User: The target is an HMA domain-containing protein from the Bacteroidota/Chlorobiota group, possibly just one domain of it: MDVLVFKTNVKSKNALRDIQLQLSQIPDILKWNLDLADCDKVLRIETISLSAQKIIDILHTLGFQCEEL

The starting design is a 78-residue minibinder: SLKEKIQKRIIQSITKELLKKLRKAGLSDSVAIEIMILALKELKKINTEHAKRAIKKLALSLGFNSEISSYIIEKGMQ

Predicted complex (target, then binder):
């Protein structure tokens, strides 16, 4: 199990719904959360073997900034 | 700059090794938090922003929440 941690610019619960829809389609994601109260809007993902670049690409496609910490 | 890239790689290498050691050691949360505070105090001498970012990543990777990671950063910057 790997833990991926990202800084994002996600600001709203509506954005979380879009992210949830995309991430729910990925079976290698075991758990995830995005902390809207964190100043970096941290996205934390527990995964079997997913690359960080795949998550970065998904958030970019949804229109968000995303960089691995 | 090349200097900043080197500093980032040094800090990342140190915190990656620290993550491995903290996972293996089985330390209490309070001891692990104090070690990360001390690490930030030393690493900020190399590059403050890269050290803060790396220690935040370390704390989150160990499973500490954002409140605890912020506490670690605050104390390490004192």
């Amino acid at each position: 199990m790997d833990v991926l941690v990202f800084k994002t610019n996600v600001k709203s619960k509506n954005a979380l719904r879009d992210i949830q829809l995309q991430l729910s389609q990925i079976p290698d994601i075991l758990k995830w959360n995005l902390d809207l109260a964190d100043c970096d809007k941290v996205l934390r993902i527990e995964t079997i073997s997913l690359s960080a670049q795949k998550i970065i690409d998904i958030l970019h496609t949804l229109g968000f900034q995303c960089e691995e910490l | 700059s090349l200097k900043e890239k080197i500093q980032k790689r040094i800090i990342q290498s140190i915190t990656k090794e620290l993550l491995k050691k903290l996972r293996k050691a089985g330390l209490s949360d309070s001891v692990a938090i104090e070690i990360m505070i001390l690490a930030l105090k030393e690493l900020k001498k190399i590059n403050t922003e890269h050290a803060k970012r790396a220690i935040k990543k370390l704390a989150l990777s160990l499973g500490f929440n954002s409140e605890i990671s912020s506490y670690i950063i605050e104390k390490g910057m004192q």

Where do they meet?

Reply: The target offers strands and loops where hydrophobic V5, V42 and L69 lie among acidic D35, D38, D40 and E67 and basic R44. The binder approaches with R53, K56, K57 and L60 on helix 3 and S66 on helix 4. All structures and outcomes here are computed, and none has experimental support.

User: The first step is L60Y in the binder. What does it do?

Reply: L60 rests against target V5 and V42, and its backbone hydrogen-bonds to R44. With tyrosine, predicted affinity increases greatly. The ring keeps those contacts and adds hydrogen bonds to target D35 and D38, probably suiting a spot where hydrophobic surface borders carboxylates. Binder S61 and S66 gain backbone bonds to R44 and D35 respectively, though S66 loses its bond to D38. This becomes the best design so far.

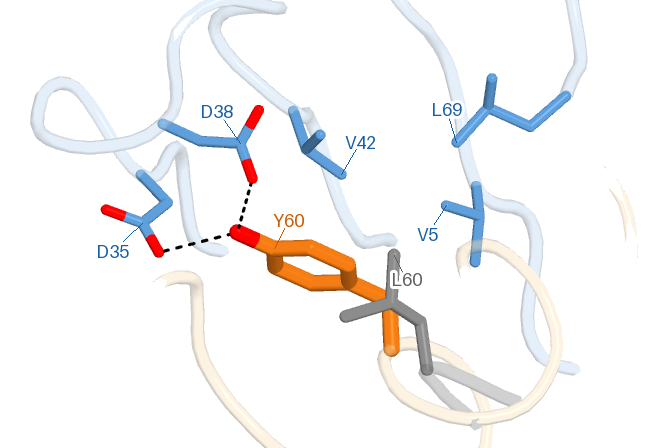
L60Y near target V5, D35, D38 and V42, with the old side chain gray, the new one orange and target residues blue. In every panel, a dashed line is a polar contact in that particular model; only those that persist from model to model count as bonds in the text.

User: What about T48V, on helix 3?

Reply: T48 has no lasting contact with the target. Predicted affinity is about unchanged, presumably because valine makes none either. The substitution is set aside.

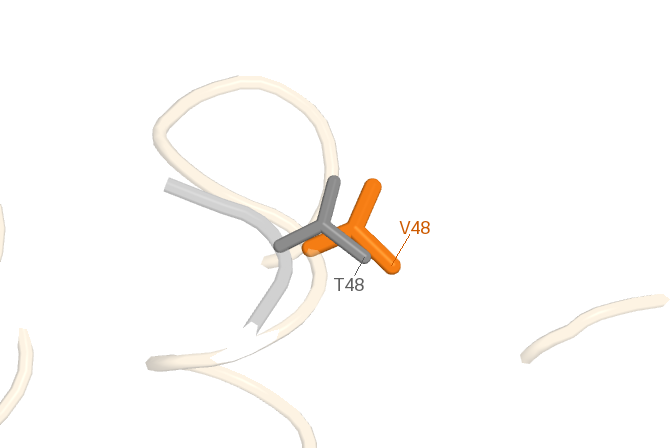
T48V, with no target residue close enough to draw.

User: And Y60H/S61K?

Reply: Y60 spans the target's valines and aspartates, while S61 bonds to R44 through its backbone. The pair makes a much poorer predicted binder. Histidine still touches V5 and V42 but loses D35 and D38, and lysine trades R44 for a bond to the backbone of V3. The lost aspartate bonds are a plausible cause, but either substitution could contribute. Neither is kept.

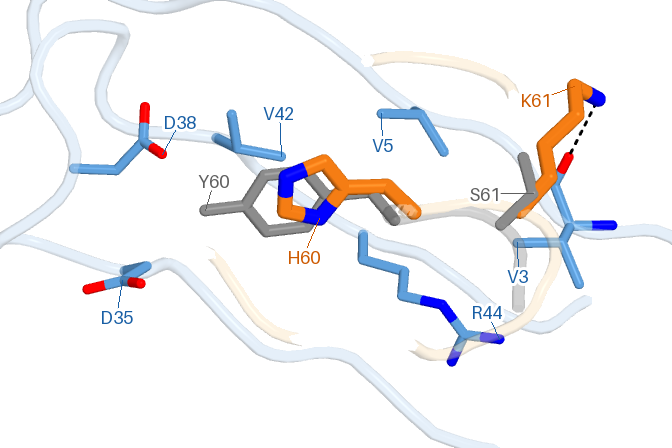
Y60H/S61K with target V3, V5, D35, D38, V42 and R44.

User: What happens with G63Q/N65S, in the binder's loop?

Reply: G63 only grazes target R44, and N65 only grazes D35. By the model, this variant is far less likely to bind. Glutamine lies against R44 and hydrogen-bonds to E46, but serine makes no lasting contact, and binder S66 loses its backbone bond to D35. The loop's shape may matter more than the added contacts. Both are dropped.

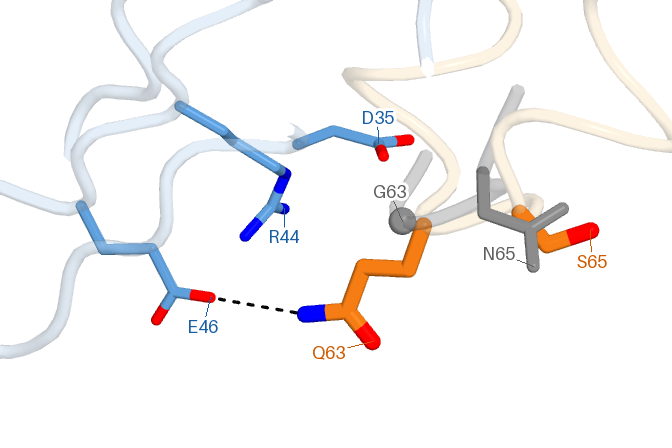
G63Q/N65S with target D35, R44 and E46.

User: How does R53N fare?

Reply: R53 forms a salt bridge with target E67, bonds to the backbone of E68 and leans on L69. Replacing it is predicted to destabilize the complex severely. Asparagine gives all that up and merely brushes K7, likely because it lacks both the reach and the charge. R53 stays.

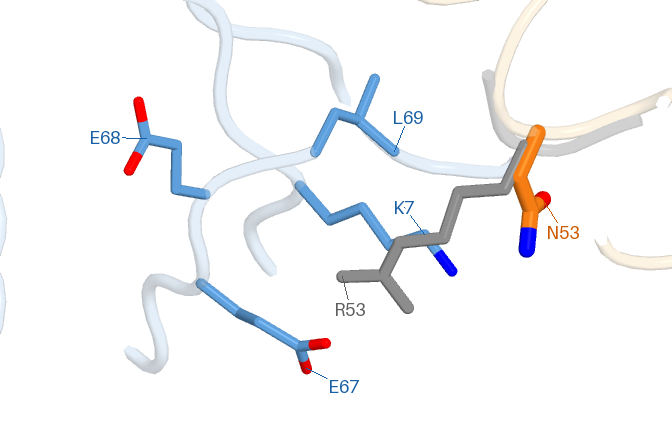
R53N with target K7, E67, E68 and L69.

User: And S61L?

Reply: S61 engages target R44 through its backbone. Predicted affinity decreases sharply with leucine. It keeps that bond and touches target V3 and V5, but binder R53 loses its bond to the E68 backbone and K57 its salt bridge with E68. Fitting the branched side chain may shift helix 3. Serine is retained.

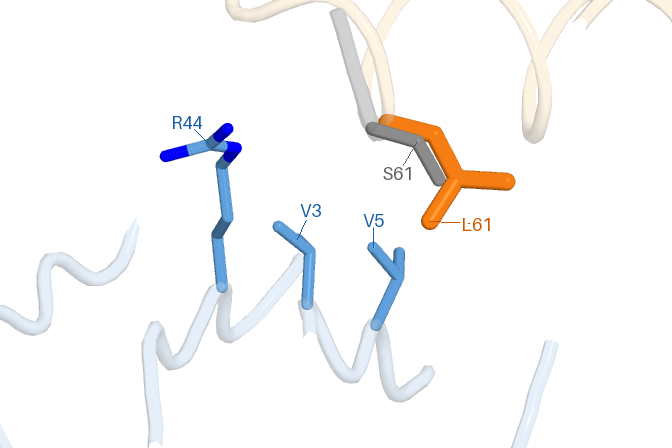
S61L with target V3, V5 and R44.

User: What does S61Y/S66K do?

Reply: S61 has its backbone bond to target R44, while S66 hydrogen-bonds to D35 and sits against D38. The result is a far poorer predicted binder. The model cannot place it reliably on the target, so there are no contacts to interpret and no way to divide the blame. It is discarded.

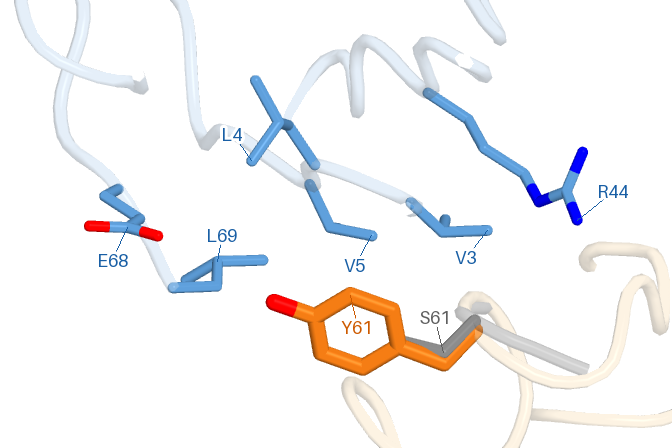
S61Y from this pair, with target V3, V5, R44 and nearby residues.

User: How about Y60D/S69F?

Reply: Y60 bonds to target D35 and D38 and covers V5 and V42, whereas S69, on helix 4, just skims D38. This design is much less likely to bind, by the model, and its position on the target is uncertain. An aspartate beside the target's aspartates could be repelled, though phenylalanine may also interfere. The pair is not kept.

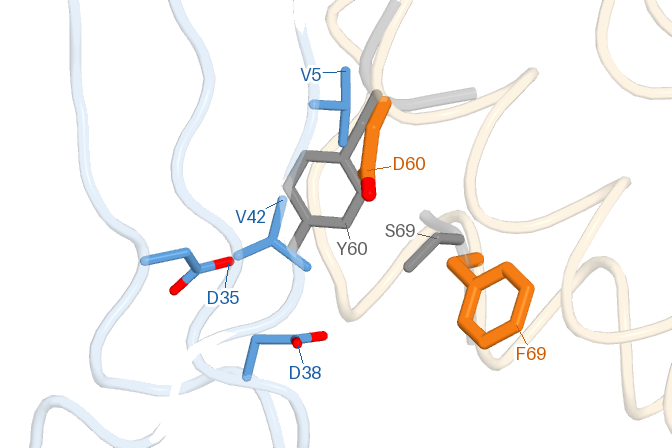
Y60D/S69F with target V5, D35, D38 and V42.

User: What about R23S, on helix 1?

Reply: R23 makes only glancing contact with target M1. Predicted affinity holds roughly level. Serine loses that touch, which apparently contributes little. The best design so far stays as it is.

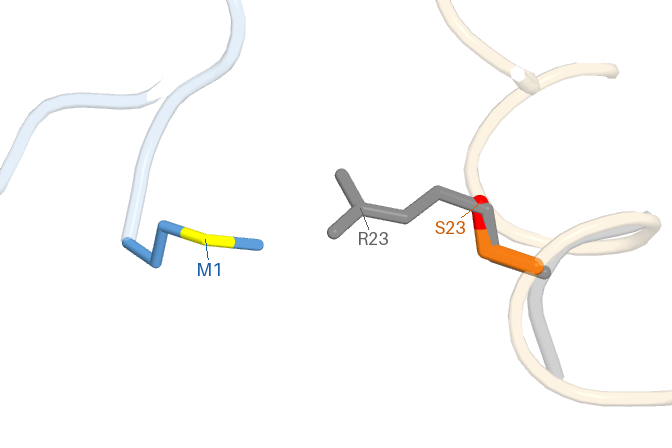
R23S with target M1.

User: And L38E, on helix 2?

Reply: Binder L38 has no regular partner on the target. The variant is about as likely to bind, by the model. Glutamate finds no partner either, so its charge probably lies too far away to matter. It is not carried forward.

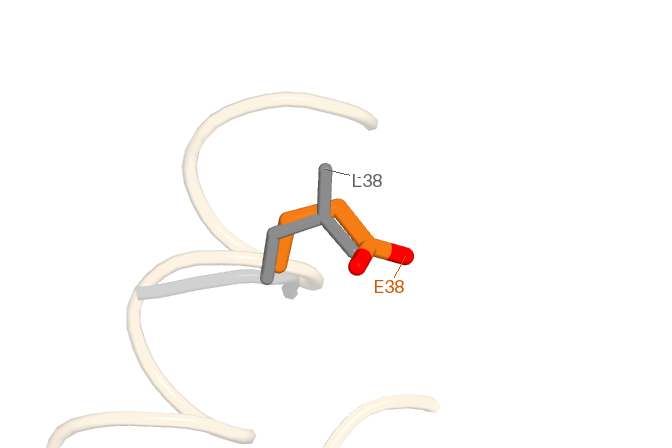
L38E, with no target residue within drawing range.

User: What comes of S61M?

Reply: S61 contributes its backbone bond to target R44. Methionine makes an equally good predicted binder, more or less. It preserves that bond and touches target V3, and the bonds to E68 survive. Its flexible, unbranched chain may settle in more easily than leucine, but with no clear gain, serine remains.

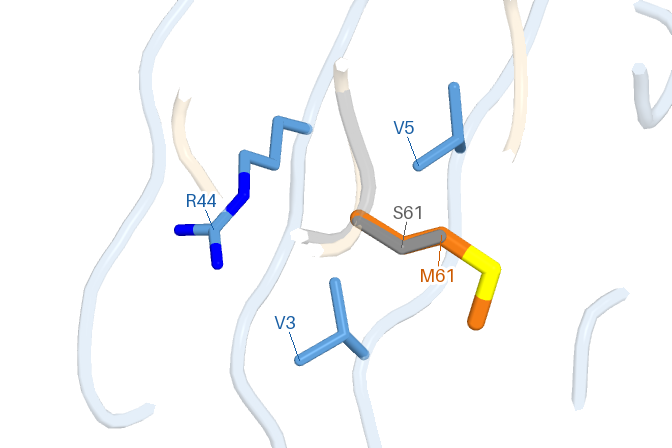
S61M with target V3, V5 and R44.

User: And Y60A?

Reply: Y60 reaches target V5, V42, D35 and D38 with its side chain. Predicted affinity decreases steeply with alanine. Only the V5 contact and the backbone bond to R44 remain, suggesting that the ring and hydroxyl provide much of this position's value. Tyrosine stays.

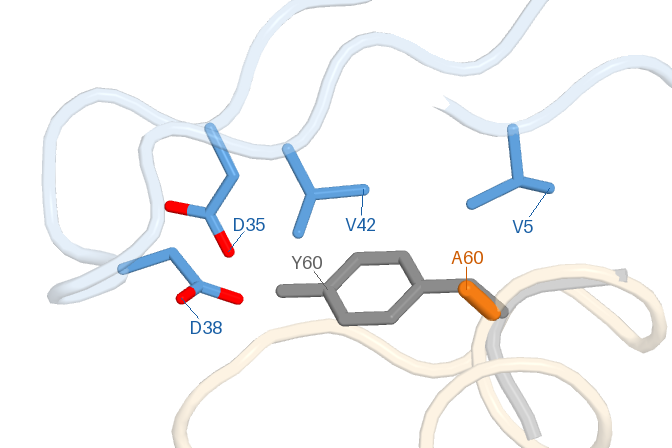
Y60A with target V5, D35, D38 and V42.

User: What does G63L do?

Reply: G63 sits at the fringe of target R44. Leucine is predicted to destabilize the complex greatly. It presses against R44, but binder S61 loses its backbone bond to that residue, and R53 loses its bond to the E68 backbone. Together with the glutamine variant, this suggests the loop needs glycine's small size or backbone freedom. Glycine is retained.

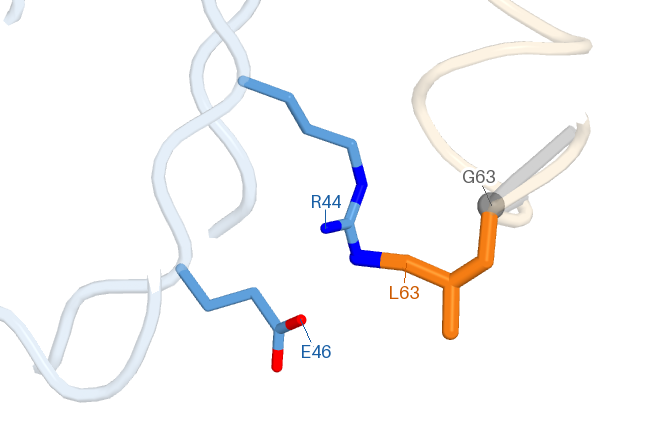
G63L with target R44 and E46.

User: How does T48V/S66Y turn out?

Reply: T48 is off the interface, while S66 lies against target D38 and bonds to D35 through both side chain and backbone. This design is a better predicted binder. Tyrosine gives up the side-chain bond, keeps the backbone one and lies across target A37 and D38. Valine still touches nothing and was neutral alone, so the gain probably comes from the ring covering this target loop. Both substitutions enter the best design so far.

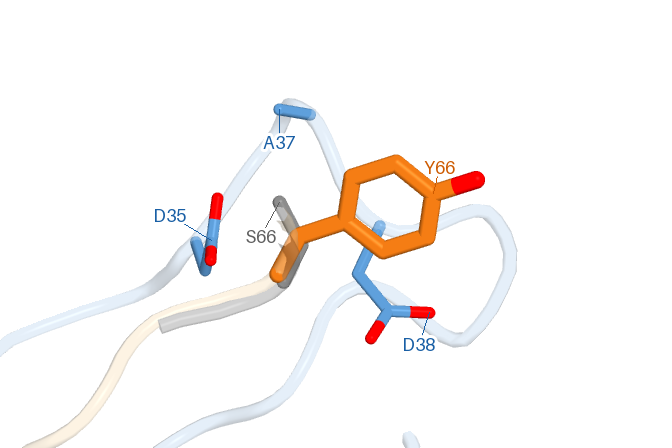
S66Y from this pair, with target D35, A37 and D38.

User: What about K56R?

Reply: K56 forms salt bridges with target D38 and D40. With arginine, the design is far less likely to bind, by the model. R56 has no lasting target contact, and binder R53 loses E67, E68 and L69. Meanwhile, binder R23 touches V3, pairs with E46 and comes near the like charge of R44. The binder seems to shift, perhaps because the broader guanidinium group fits poorly where lysine sits. K56 stays.

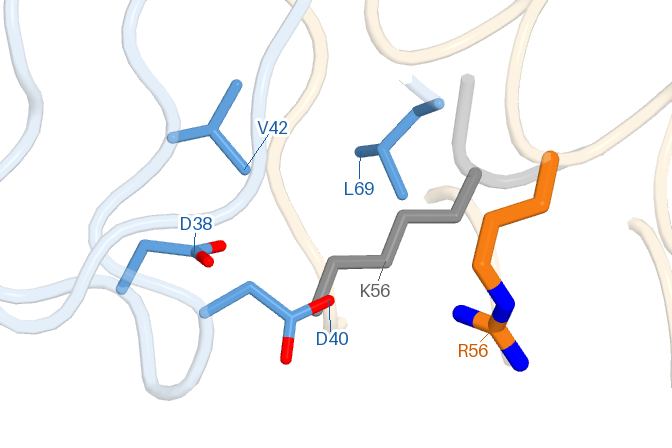
K56R with target D38, D40, V42 and L69.

User: And Y60I?

Reply: Y60 touches target V5 and V42 and hydrogen-bonds to D35 and D38. The substitution yields a much poorer predicted binder. Isoleucine contacts V5, V42 and R44 and keeps the backbone bond, but offers the aspartates nothing. As with the original leucine, hydrophobic contact alone appears to fall short. It is dropped.

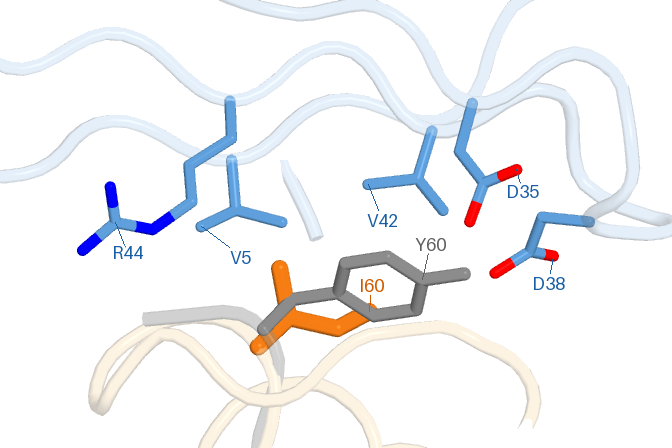
Y60I with target V5, D35, D38, V42 and R44.

User: What happens with S61Y/Y66N?

Reply: S61 makes a backbone bond to target R44, and Y66 makes one to D35 while covering A37 and D38. Predicted affinity decreases heavily. Asparagine keeps the same partners and Y61 adds V3 and V5, but binder K57 loses its salt bridge with E68. That echoes S61L and may reflect crowding at 61, though the smaller side chain at 66 could also cost something. Neither is kept.

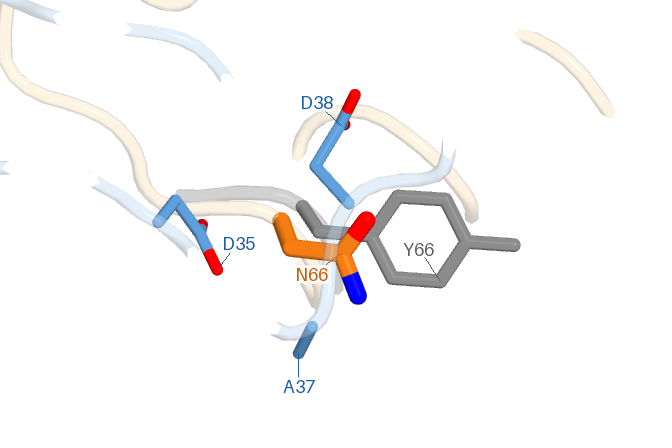
Y66N from this pair, with target D35, A37 and D38.

User: How about K57E/Y66F?

Reply: K57 pairs with target E68 and both touches L69 and bonds to its backbone, while Y66 covers A37 and D38. The pair is predicted to destabilize the complex badly, and no dependable binding arrangement emerges. Reversing the charge opposite E68 is the likelier cause, but the effect of removing the tyrosine hydroxyl cannot be separated. Both are set aside.

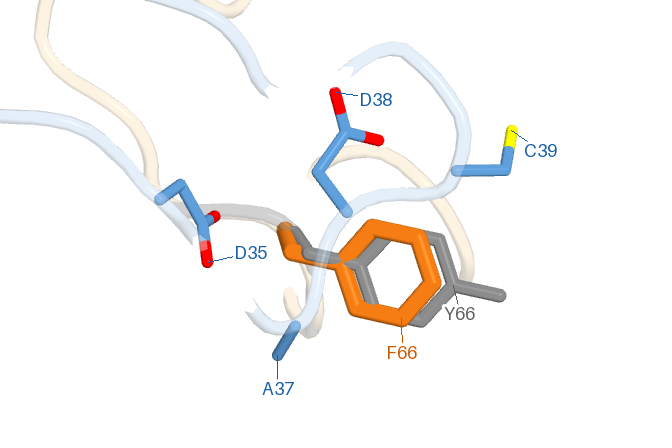
Y66F from this pair, with target D35, A37, D38 and C39.

User: And S61D?

Reply: S61 bonds to target R44 through its backbone. Predicted affinity decreases with aspartate, though less than with leucine. The bond persists and the side chain touches target V3, without forming a salt bridge to R44. An unpaired charge beside a hydrophobic residue may be the cost. Serine stays.

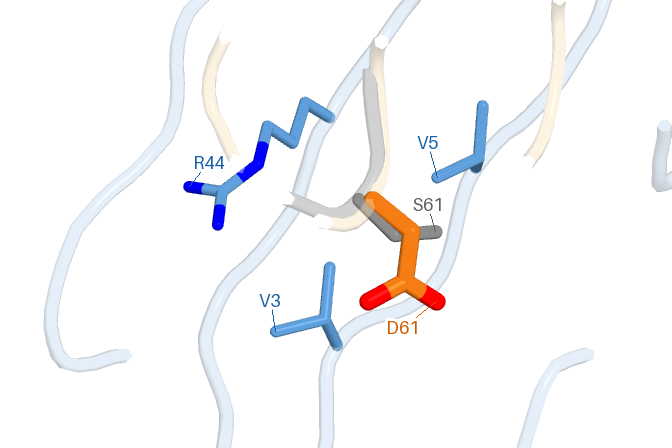
S61D with target V3, V5 and R44.

User: Which design comes out best overall?

Reply: The one with T48V/L60Y/S66Y, a far better predicted binder than the start, with a confidently modelled interface: SLKEKIQKRIIQSITKELLKKLRKAGLSDSVAIEIMILALKELKKINVEHAKRAIKKLAYSLGFNYEISSYIIEKGMQ

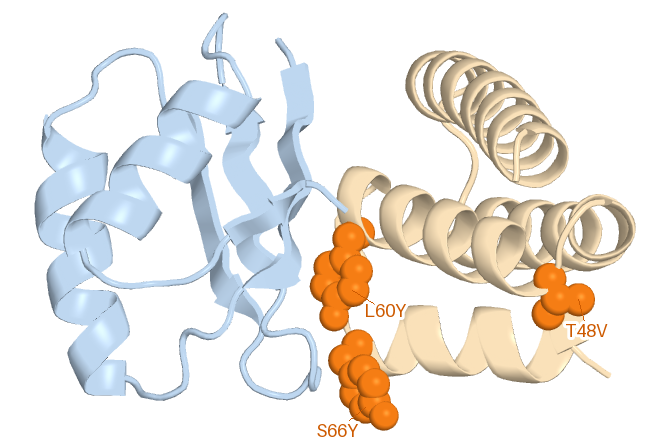
The final complex, with the target pale blue, the binder pale orange and the side chains that differ from the start as orange spheres.

User: So what does this target want from a binder?

Reply: The predictions favor tyrosine at binder position 60, covering target V5 and V42 while hydrogen-bonding to D35 and D38. Tyrosine also appears to suit 66, lying over A37 and D38 with its backbone bonded to D35. Around these, the acidic target favors positive side chains on helix 3: arginine at 53 for E67, lysine specifically at 56 for D38 and D40, and lysine at 57 for E68, with 53 and 57 also leaning on L69. Serine suffices at 61, where the backbone engages R44 and methionine is tolerated, and glycine is favored at 63.

The predictions argue against small or purely aliphatic residues at 60, leucine or aspartate at 61, and bulk at 63. Tyrosine at 61 and acidic residues at 57 or 60 also look unfavorable, though they appear only in paired substitutions. The changes at binder positions 23, 38 and 48 make little difference, and an added contact is no sure gain, especially when existing bonds are lost along with it.